The target is a DUF2795 domain-containing protein from Brevibacterium, possibly a single domain of it, and the starting design is a helical minibinder of 82 residues.

Target: MDPVTRLELVRAISSAFGSTSVSSTQLIEAARTAHARKEVLETLSQVDPDASFRTVRDLWTVFPEMPVDV

Starting design: MSAEDILAEAERLLEEQKRMSEEEVKRRLREIREKAEEFKKSNPKLGKRLYNLLELAILEGKGESVAQTLRSVIRHLKEAIQ

Predicted starting complex, target first:
Amino acid sequence: MDPVTRLELVRAISSAFGSTSVSSTQLIEAARTAHARKEVLETLSQVDPDASFRTVRDLWTVFPEMPVDV
Amino acid sequence: MSAEDILAEAERLLEEQKRMSEEEVKRRLREIREKAEEFKKSNPKLGKRLYNLLELAILEGKGESVAQTLRSVIRHLKEAIQ
Repeated sequence: MDPVTRLELVRAISSAFGSTSVSSTQLIEAARTAHARKEVLETLSQVDPDASFRTVRDLWTVFPEMPVDV
Repeated sequence: MSAEDILAEAERLLEEQKRMSEEEVKRRLREIREKAEEFKKSNPKLGKRLYNLLELAILEGKGESVAQTLRSVIRHLKEAIQ
């Protein structure tokens, strides 16, 4: 089992970001549309369902120890 | 493509990026990323590391993330040239 990396996560969800904040639900939907691994979906499911994110970088506050790559 | 060539471009971009539009910075990052891809032929581990750092910065798209990435790229290259 490979750990979820920042690169893998961003590739799955970067399309959800634009000019407005995105919710954790929108991130999960984007990851599903990108056919992300279940480990990515499980990781995103740990996020507060009421959370919203202005930029991709805001995710690193939630996942400060997530590695860039393997 | 040599480690010194990539280093020179990364240092130049680090100095210039605050005076550039986001789109111009991304274009320059993509250029350096392609040099890192070519560099994999010479040094697969370092080339992969540099490529992934640059790819993440391009996808994140914000100025301070870019500077942090460029400093990391520069550090890795200086260590390799030593």

The binder leans mainly on its third helix. Its Leu56 rests against target Arg6, Leu7, Val10 and Val68, with Leu59 also touching Val10. Around them, binder Asn52 hydrogen-bonds to target Asp69, Glu55 pairs with target Arg11, and Glu60 hydrogen-bonds to target Trp60.

Every structure and binding outcome here is computed, not measured. Each variant is built on the template, the best design so far, and replaces it only if it improves on it.

## Binder position 68

With Gln68→Ala, the binder's predicted hold on the target tightens. Neither side chain at this helix 4 position makes steady contact, so the effect is presumably indirect: binder Glu60 gains a salt bridge with target Arg57, and alanine generally suits a helix. Ala68 joins the template.

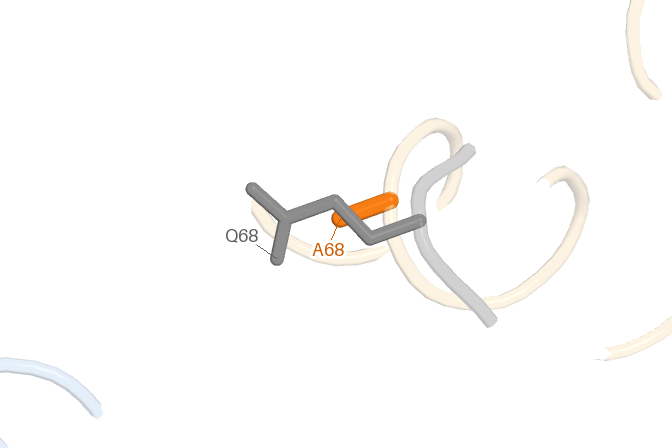
Gln68→Ala, with no target residue near enough to draw; close-ups show old side chains in gray, new ones in orange and target residues in blue. These views use one predicted model apiece and draw its polar contacts as dashes; the discussion ignores those that don't recur across predictions.

## Binder position 56

Judged against the template, Leu56→Gly greatly diminishes predicted binding. The leucine covers target Arg6, Leu7, Val10 and Val68, and without it no reliable binding mode emerges. Glycine probably leaves a hole in the hydrophobic centre and may also weaken helix 3.

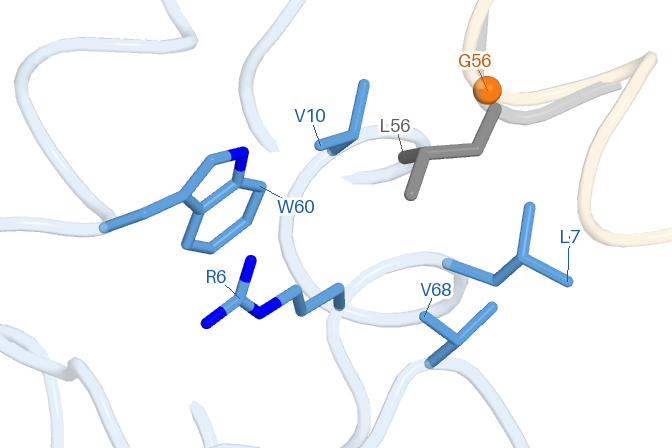
Leu56→Gly on the template's pose, with target Arg6, Leu7, Val10, Trp60 and Val68.

## Binder position 53

If the binder acquires Leu53→Trp in helix 3, the complex is expected to be less stable. Tryptophan touches target Val68 as leucine does, but two salt bridges disappear, binder Arg49 to target Asp69 and binder Glu60 to target Arg57. The larger ring may disturb the surrounding fit.

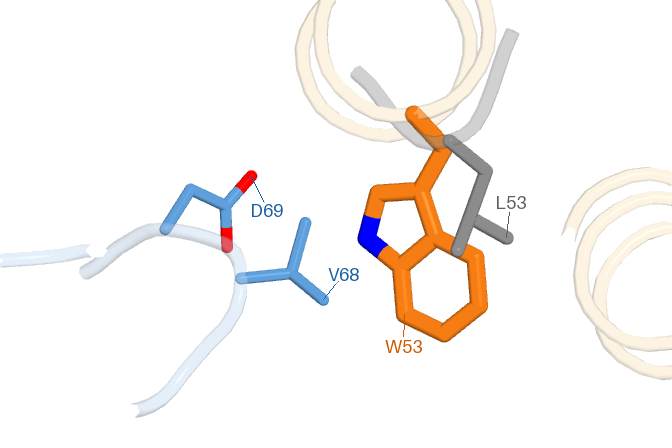
Leu53→Trp beside target Val68 and Asp69.

## Binder position 60

In the models, Glu60→Tyr appears to compromise binding severely. At the end of helix 3, the glutamate lies against target Val56, pairs with Arg57 and hydrogen-bonds to Trp60. A bulky, uncharged ring is unlikely to reproduce that arrangement, and the variant cannot be placed with confidence.

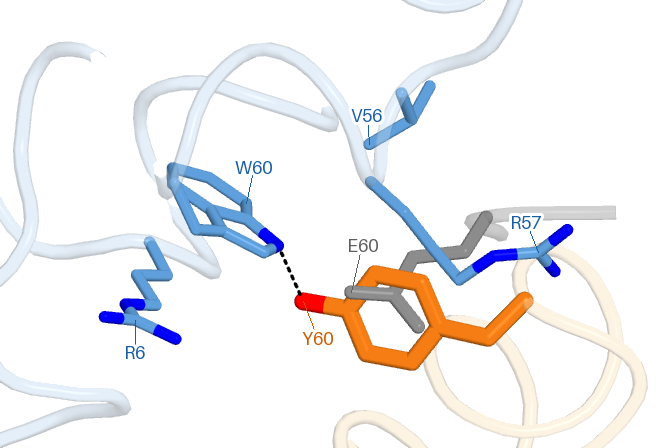
Glu60→Tyr with target Arg6, Val56, Arg57 and Trp60.

## Binder position 62

With Lys62→Ala, in the loop after helix 3, the modelled grip tightens. The lysine rests on target Thr55, whereas alanine only grazes target Arg57. Removing a positive charge near that arginine may help, though the contacts alone do not explain the gain. Ala62 is carried forward.

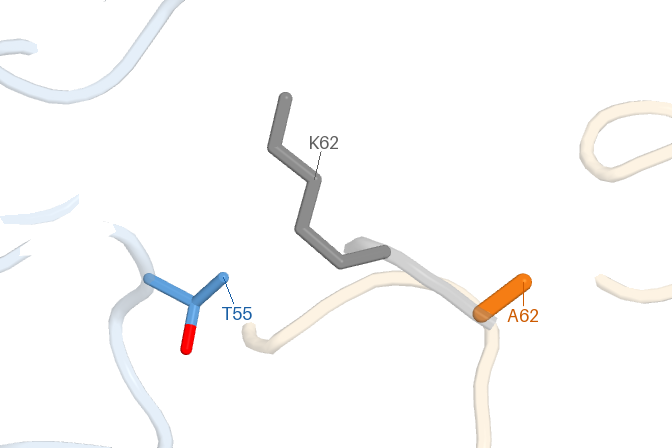
Lys62→Ala beside target Thr55.

## Binder position 60

Against the template, Glu60→Trp confers much weaker predicted binding. The glutamate here nestles against target Val56 and Arg57 and hydrogen-bonds to target Trp60. Like tyrosine, tryptophan yields no dependable pose, suggesting that extra aromatic surface cannot replace this polar fit.

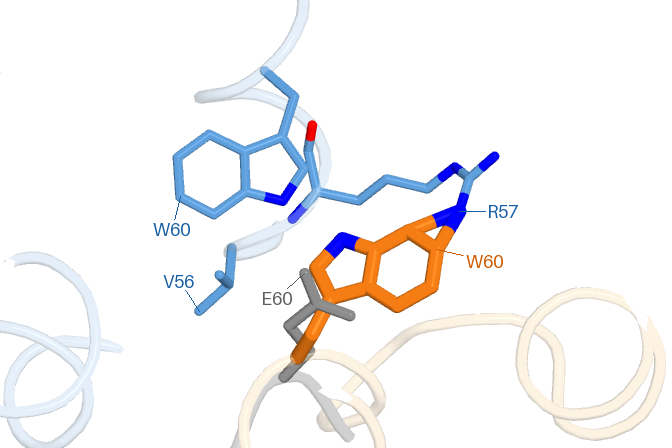
Glu60→Trp with target Val56, Arg57 and Trp60.

## Binder positions 56, 59 and 61

With Leu56→Asp, Leu59→Ile and Gly61→Tyr together, the complex is expected to be far less stable. In the template, both leucines touch target Val10, and the backbone of loop residue Gly61 hydrogen-bonds to target Arg57. The variant has no convincing placement. A charge in the hydrophobic centre is a likely culprit, but the three effects cannot be separated.

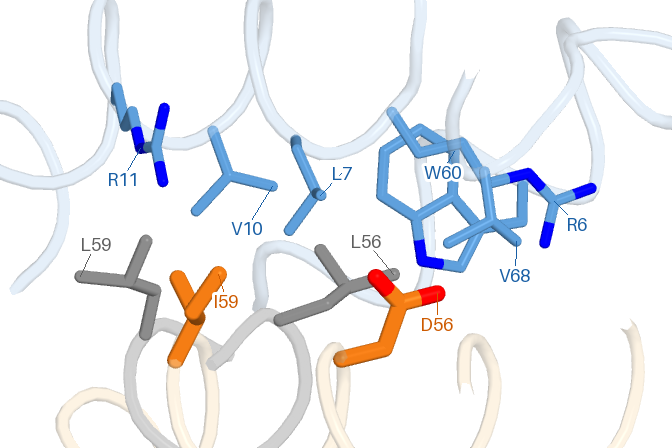
Leu56→Asp and Leu59→Ile with target Arg6, Leu7, Val10, Arg11, Trp60 and Val68.

## Binder position 61

Gly61→Ser appears neutral in the predictions. The loop loses its backbone hydrogen bond to target Arg57, but binder Glu64 now pairs with that arginine, and also touches and hydrogen-bonds to target Thr55. The exchange may simply balance out, and the template keeps glycine.

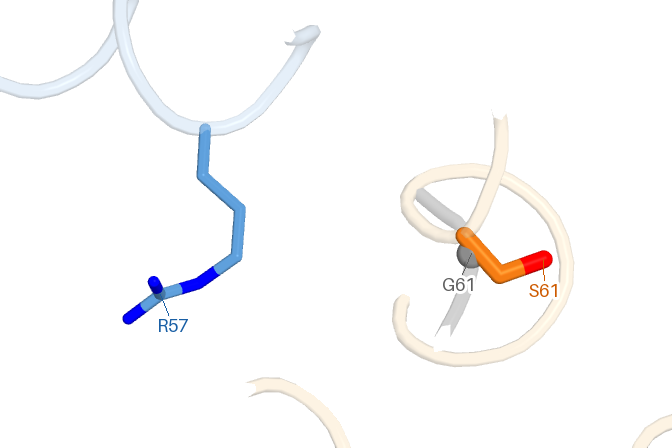
Gly61→Ser beside target Arg57.

## Binder position 69

With Thr69→Ile in helix 4, the predicted hold loosens sharply. Isoleucine reaches target Val68, which threonine does not steadily touch, but the binder shifts. Its Asn52 trades target Asp69 for a hydrogen bond to Arg11, Leu53 moves from target Val68 to Asp69, and Leu59 picks up target Val56. The new hydrophobic contact seems to cost a better overall fit.

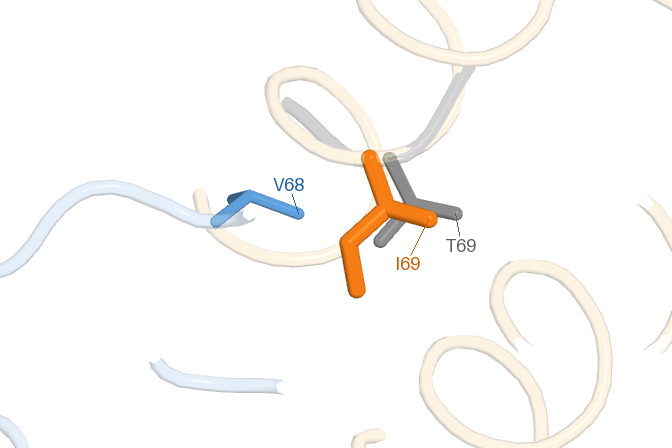
Thr69→Ile beside target Val68, with the old binder laid onto the new pose.

## Binder position 53

Relative to the template, Leu53→Ser diminishes computed binding. Serine loses touch with target Val68, and the salt bridge from binder Arg49 to target Asp69 goes too. Since both a smaller and a larger side chain cost that bridge, leucine may help seat this end of the interface.

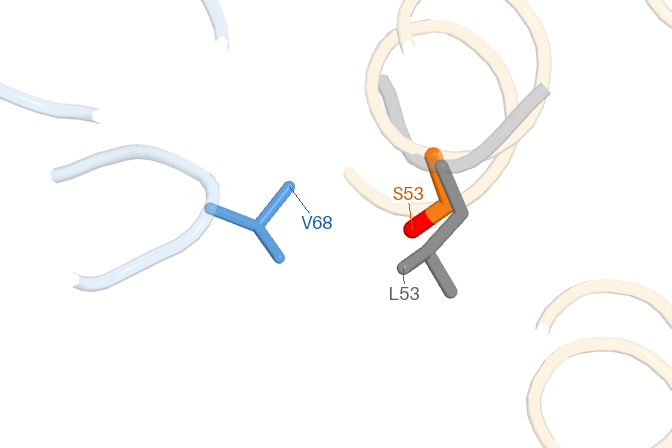
Leu53→Ser beside target Val68.

## Binder positions 53, 55 and 56

Should the binder take on Leu53→Trp, Glu55→Tyr and Leu56→Tyr, the modelled complex becomes far less stable. Three aromatics in helix 3 replace the leucines that cover target Leu7, Val10 and Val68 and the glutamate paired with target Arg11. No reliable pose results, plausibly through crowding. Only the tryptophan has been tried alone, at a smaller cost.

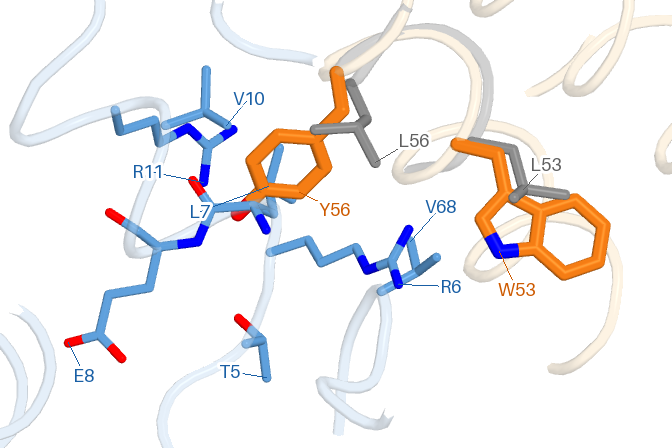
Leu56→Tyr and Leu53→Trp on the template's pose, with target Thr5, Arg6, Leu7, Glu8, Val10, Arg11 and Val68.

## Binder position 49

In the calculations, Arg49→Leu appears to compromise binding badly. The arginine, in helix 3, forms a salt bridge with target Asp69, while leucine makes no lasting contact. In this template, the lost charge pair is the simplest explanation.

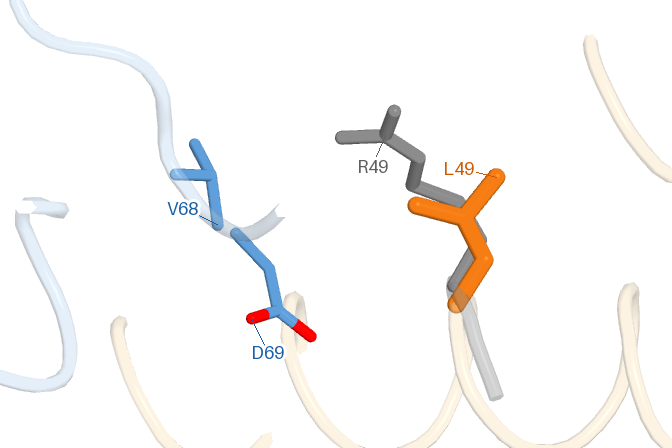
Arg49→Leu with target Val68 and Asp69.

## Binder position 60

With Glu60→Met, the predicted hold loosens greatly. Methionine lies against target Arg57 and Trp60 and makes a backbone hydrogen bond to Arg57, but loses the Val56 contact and the hydrogen bond to Trp60. Even a flexible replacement fares poorly, which points to the carboxylate itself.

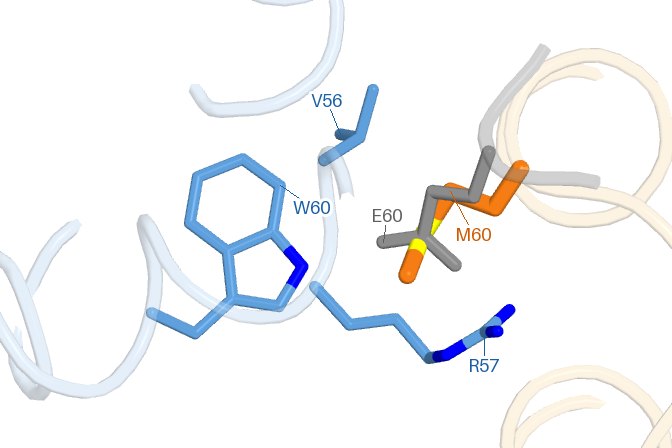
Glu60→Met with target Val56, Arg57 and Trp60.

## Binder positions 1, 52 and 65

Judged against the template, Met1→Pro, Asn52→Lys and Ser65→Pro together confer much stronger predicted binding. Position 1 stays clear of the target. Lys52 in helix 3 gives up the asparagine's hold on target Asp69 and lies against Leu7 and Arg11, despite sharing the arginine's charge. Pro65, early in helix 4, keeps the serine's contact with target Arg57 and adds Trp60.

The binder also resettles. Its Glu22 in helix 2 pairs with target Arg57, Leu53 moves from target Val68 to Leu7 and Asp69, Glu55 leaves target Leu7, and Leu56 leaves target Val68. No single substitution can take the credit, and all three enter the template.

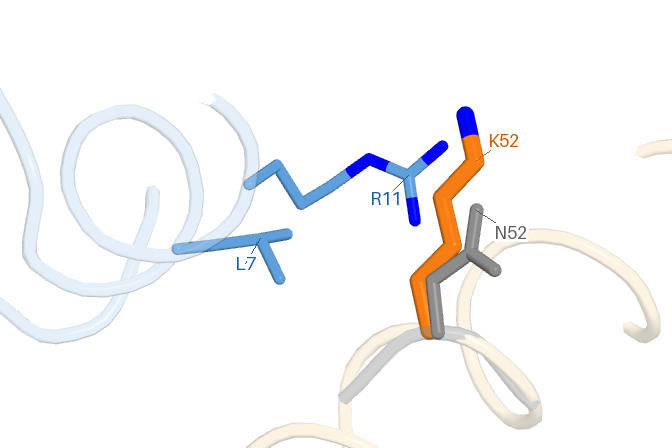
Asn52→Lys with target Leu7 and Arg11, the old binder laid onto the new pose.

## Binder positions 53, 65 and 69

Assuming the binder acquires Leu53→His, Pro65→Trp and Thr69→Ile, the complex is predicted to be much less stable. All three positions now touch the target: Leu53 at Leu7 and Asp69, Pro65 at Arg57 and Trp60, and Thr69 at Val68. The variant finds no trustworthy pose, perhaps because of added bulk, though the blame cannot be divided.

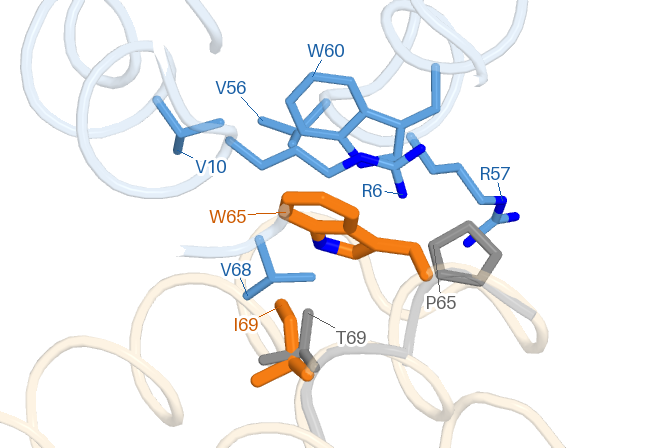
Pro65→Trp and Thr69→Ile on the template's pose, with target Arg6, Val10, Val56, Arg57, Trp60 and Val68.

## Binder positions 49, 55 and 72

The combination of Arg49→Ala, Glu55→Asp and Ser72→Ala appears neutral in the models and is not adopted. The first two lose their salt bridges to target Asp69 and Arg11. Ala72, in helix 4, still touches target Val68 but drops the hydrogen bond to Asp69. The contacts do not explain this tolerance; Arg49 may matter less in the shifted pose, or the substitutions may offset one another.

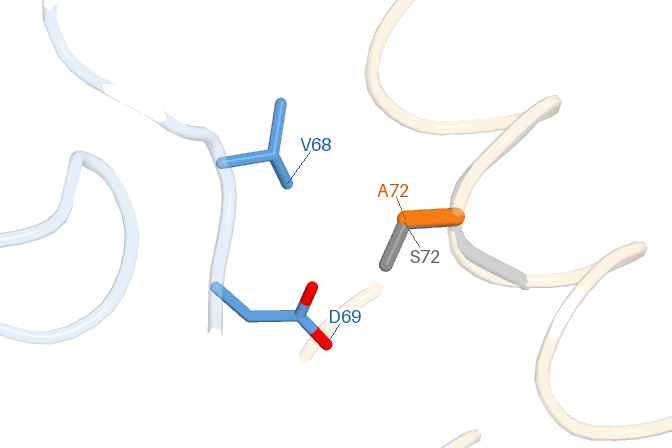
Ser72→Ala with target Val68 and Asp69.

## Binder position 53

With Leu53→Phe, the computed hold loosens markedly. The ring keeps the contacts with target Leu7 and Asp69 and adds Val68, but binder Thr69 and Ser72 both lose that valine. Phenylalanine seems to win its extra contact at the expense of helix 4.

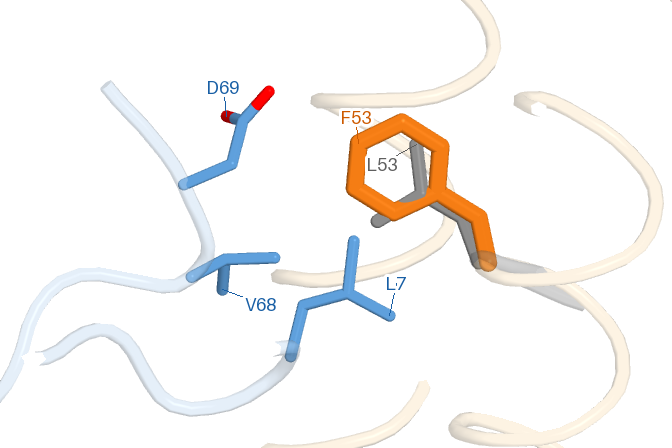
Leu53→Phe with target Leu7, Val68 and Asp69.

## Binder position 62

Compared with the template, Ala62→Asn leaves predicted binding about the same. Where alanine only brushes target Arg57, asparagine makes both side-chain and backbone hydrogen bonds to it, but binder Glu22 loses its salt bridge there. The arginine seems merely to swap partners, and alanine stays.

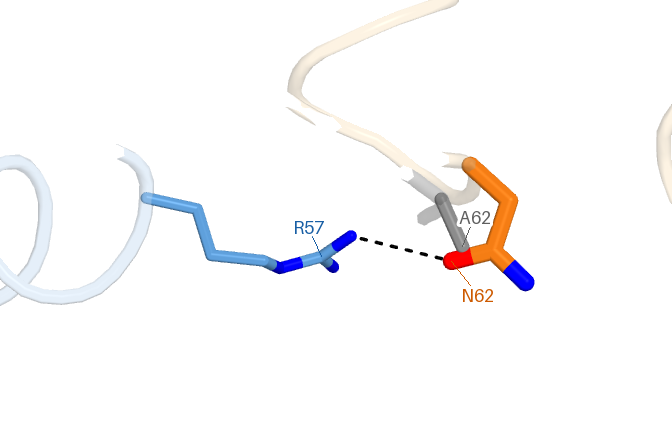
Ala62→Asn beside target Arg57.

## Binder positions 49, 53 and 60

Given Arg49→Lys, Leu53→Ala and Glu60→Asp, the complex is expected to be far less stable. The template residues engage target Asp69, Leu7, Arg57 and Trp60, and no credible pose survives their replacement. Charges are preserved but every side chain is shorter, so reach may matter, although no one substitution is isolated.

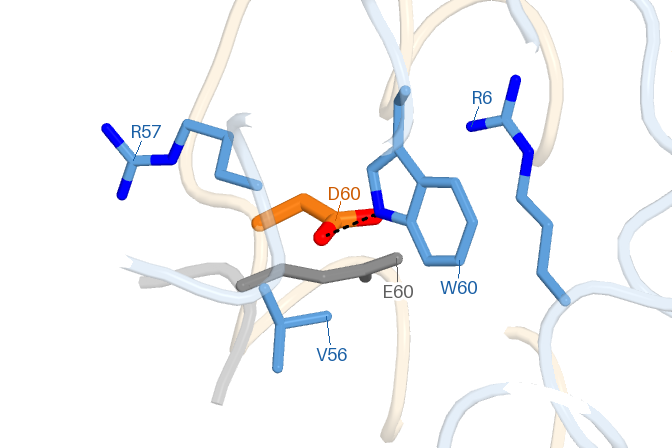
Glu60→Asp with target Arg6, Val56, Arg57 and Trp60.

## What the target wants

The best design carries Met1→Pro, Asn52→Lys, Lys62→Ala, Ser65→Pro and Gln68→Ala. It is predicted to bind far better than the start, with a confidently modelled interface.

Final design: PSAEDILAEAERLLEEQKRMSEEEVKRRLREIREKAEEFKKSNPKLGKRLYKLLELAILEGAGEPVAATLRSVIRHLKEAIQ

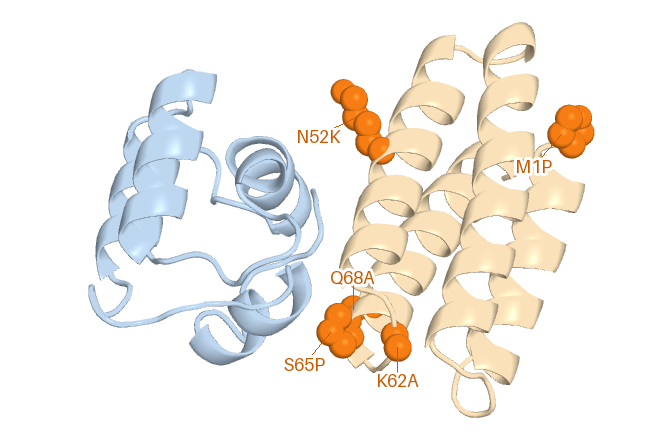
The final complex, with the target pale blue, the binder pale orange and side chains that differ from the start as orange spheres.

The predictions favor a leucine-sized hydrophobic centre on binder helix 3: Leu56 against target Arg6, Leu7 and Val10, Leu53 against target Leu7 and Asp69, and Leu59 against target Val56. Beside it they favor Glu60, whose carboxylate can hydrogen-bond to target Trp60 near Arg57. They prefer alanine or asparagine to lysine at binder position 62, and support Lys52 and Pro65 as part of a set.

Polar partners complete the modelled rim. Binder Glu22 meets target Arg57, Glu55 meets target Arg11, and Arg49, Ser72, Arg75 and His76 surround target Asp69, although some of these links look negotiable. The predictions argue against aromatics at binder positions 53 and 60, serine at 53, methionine at 60, glycine at 56, leucine at 49 and isoleucine at 69. A new contact is of little use here if it unseats its neighbours.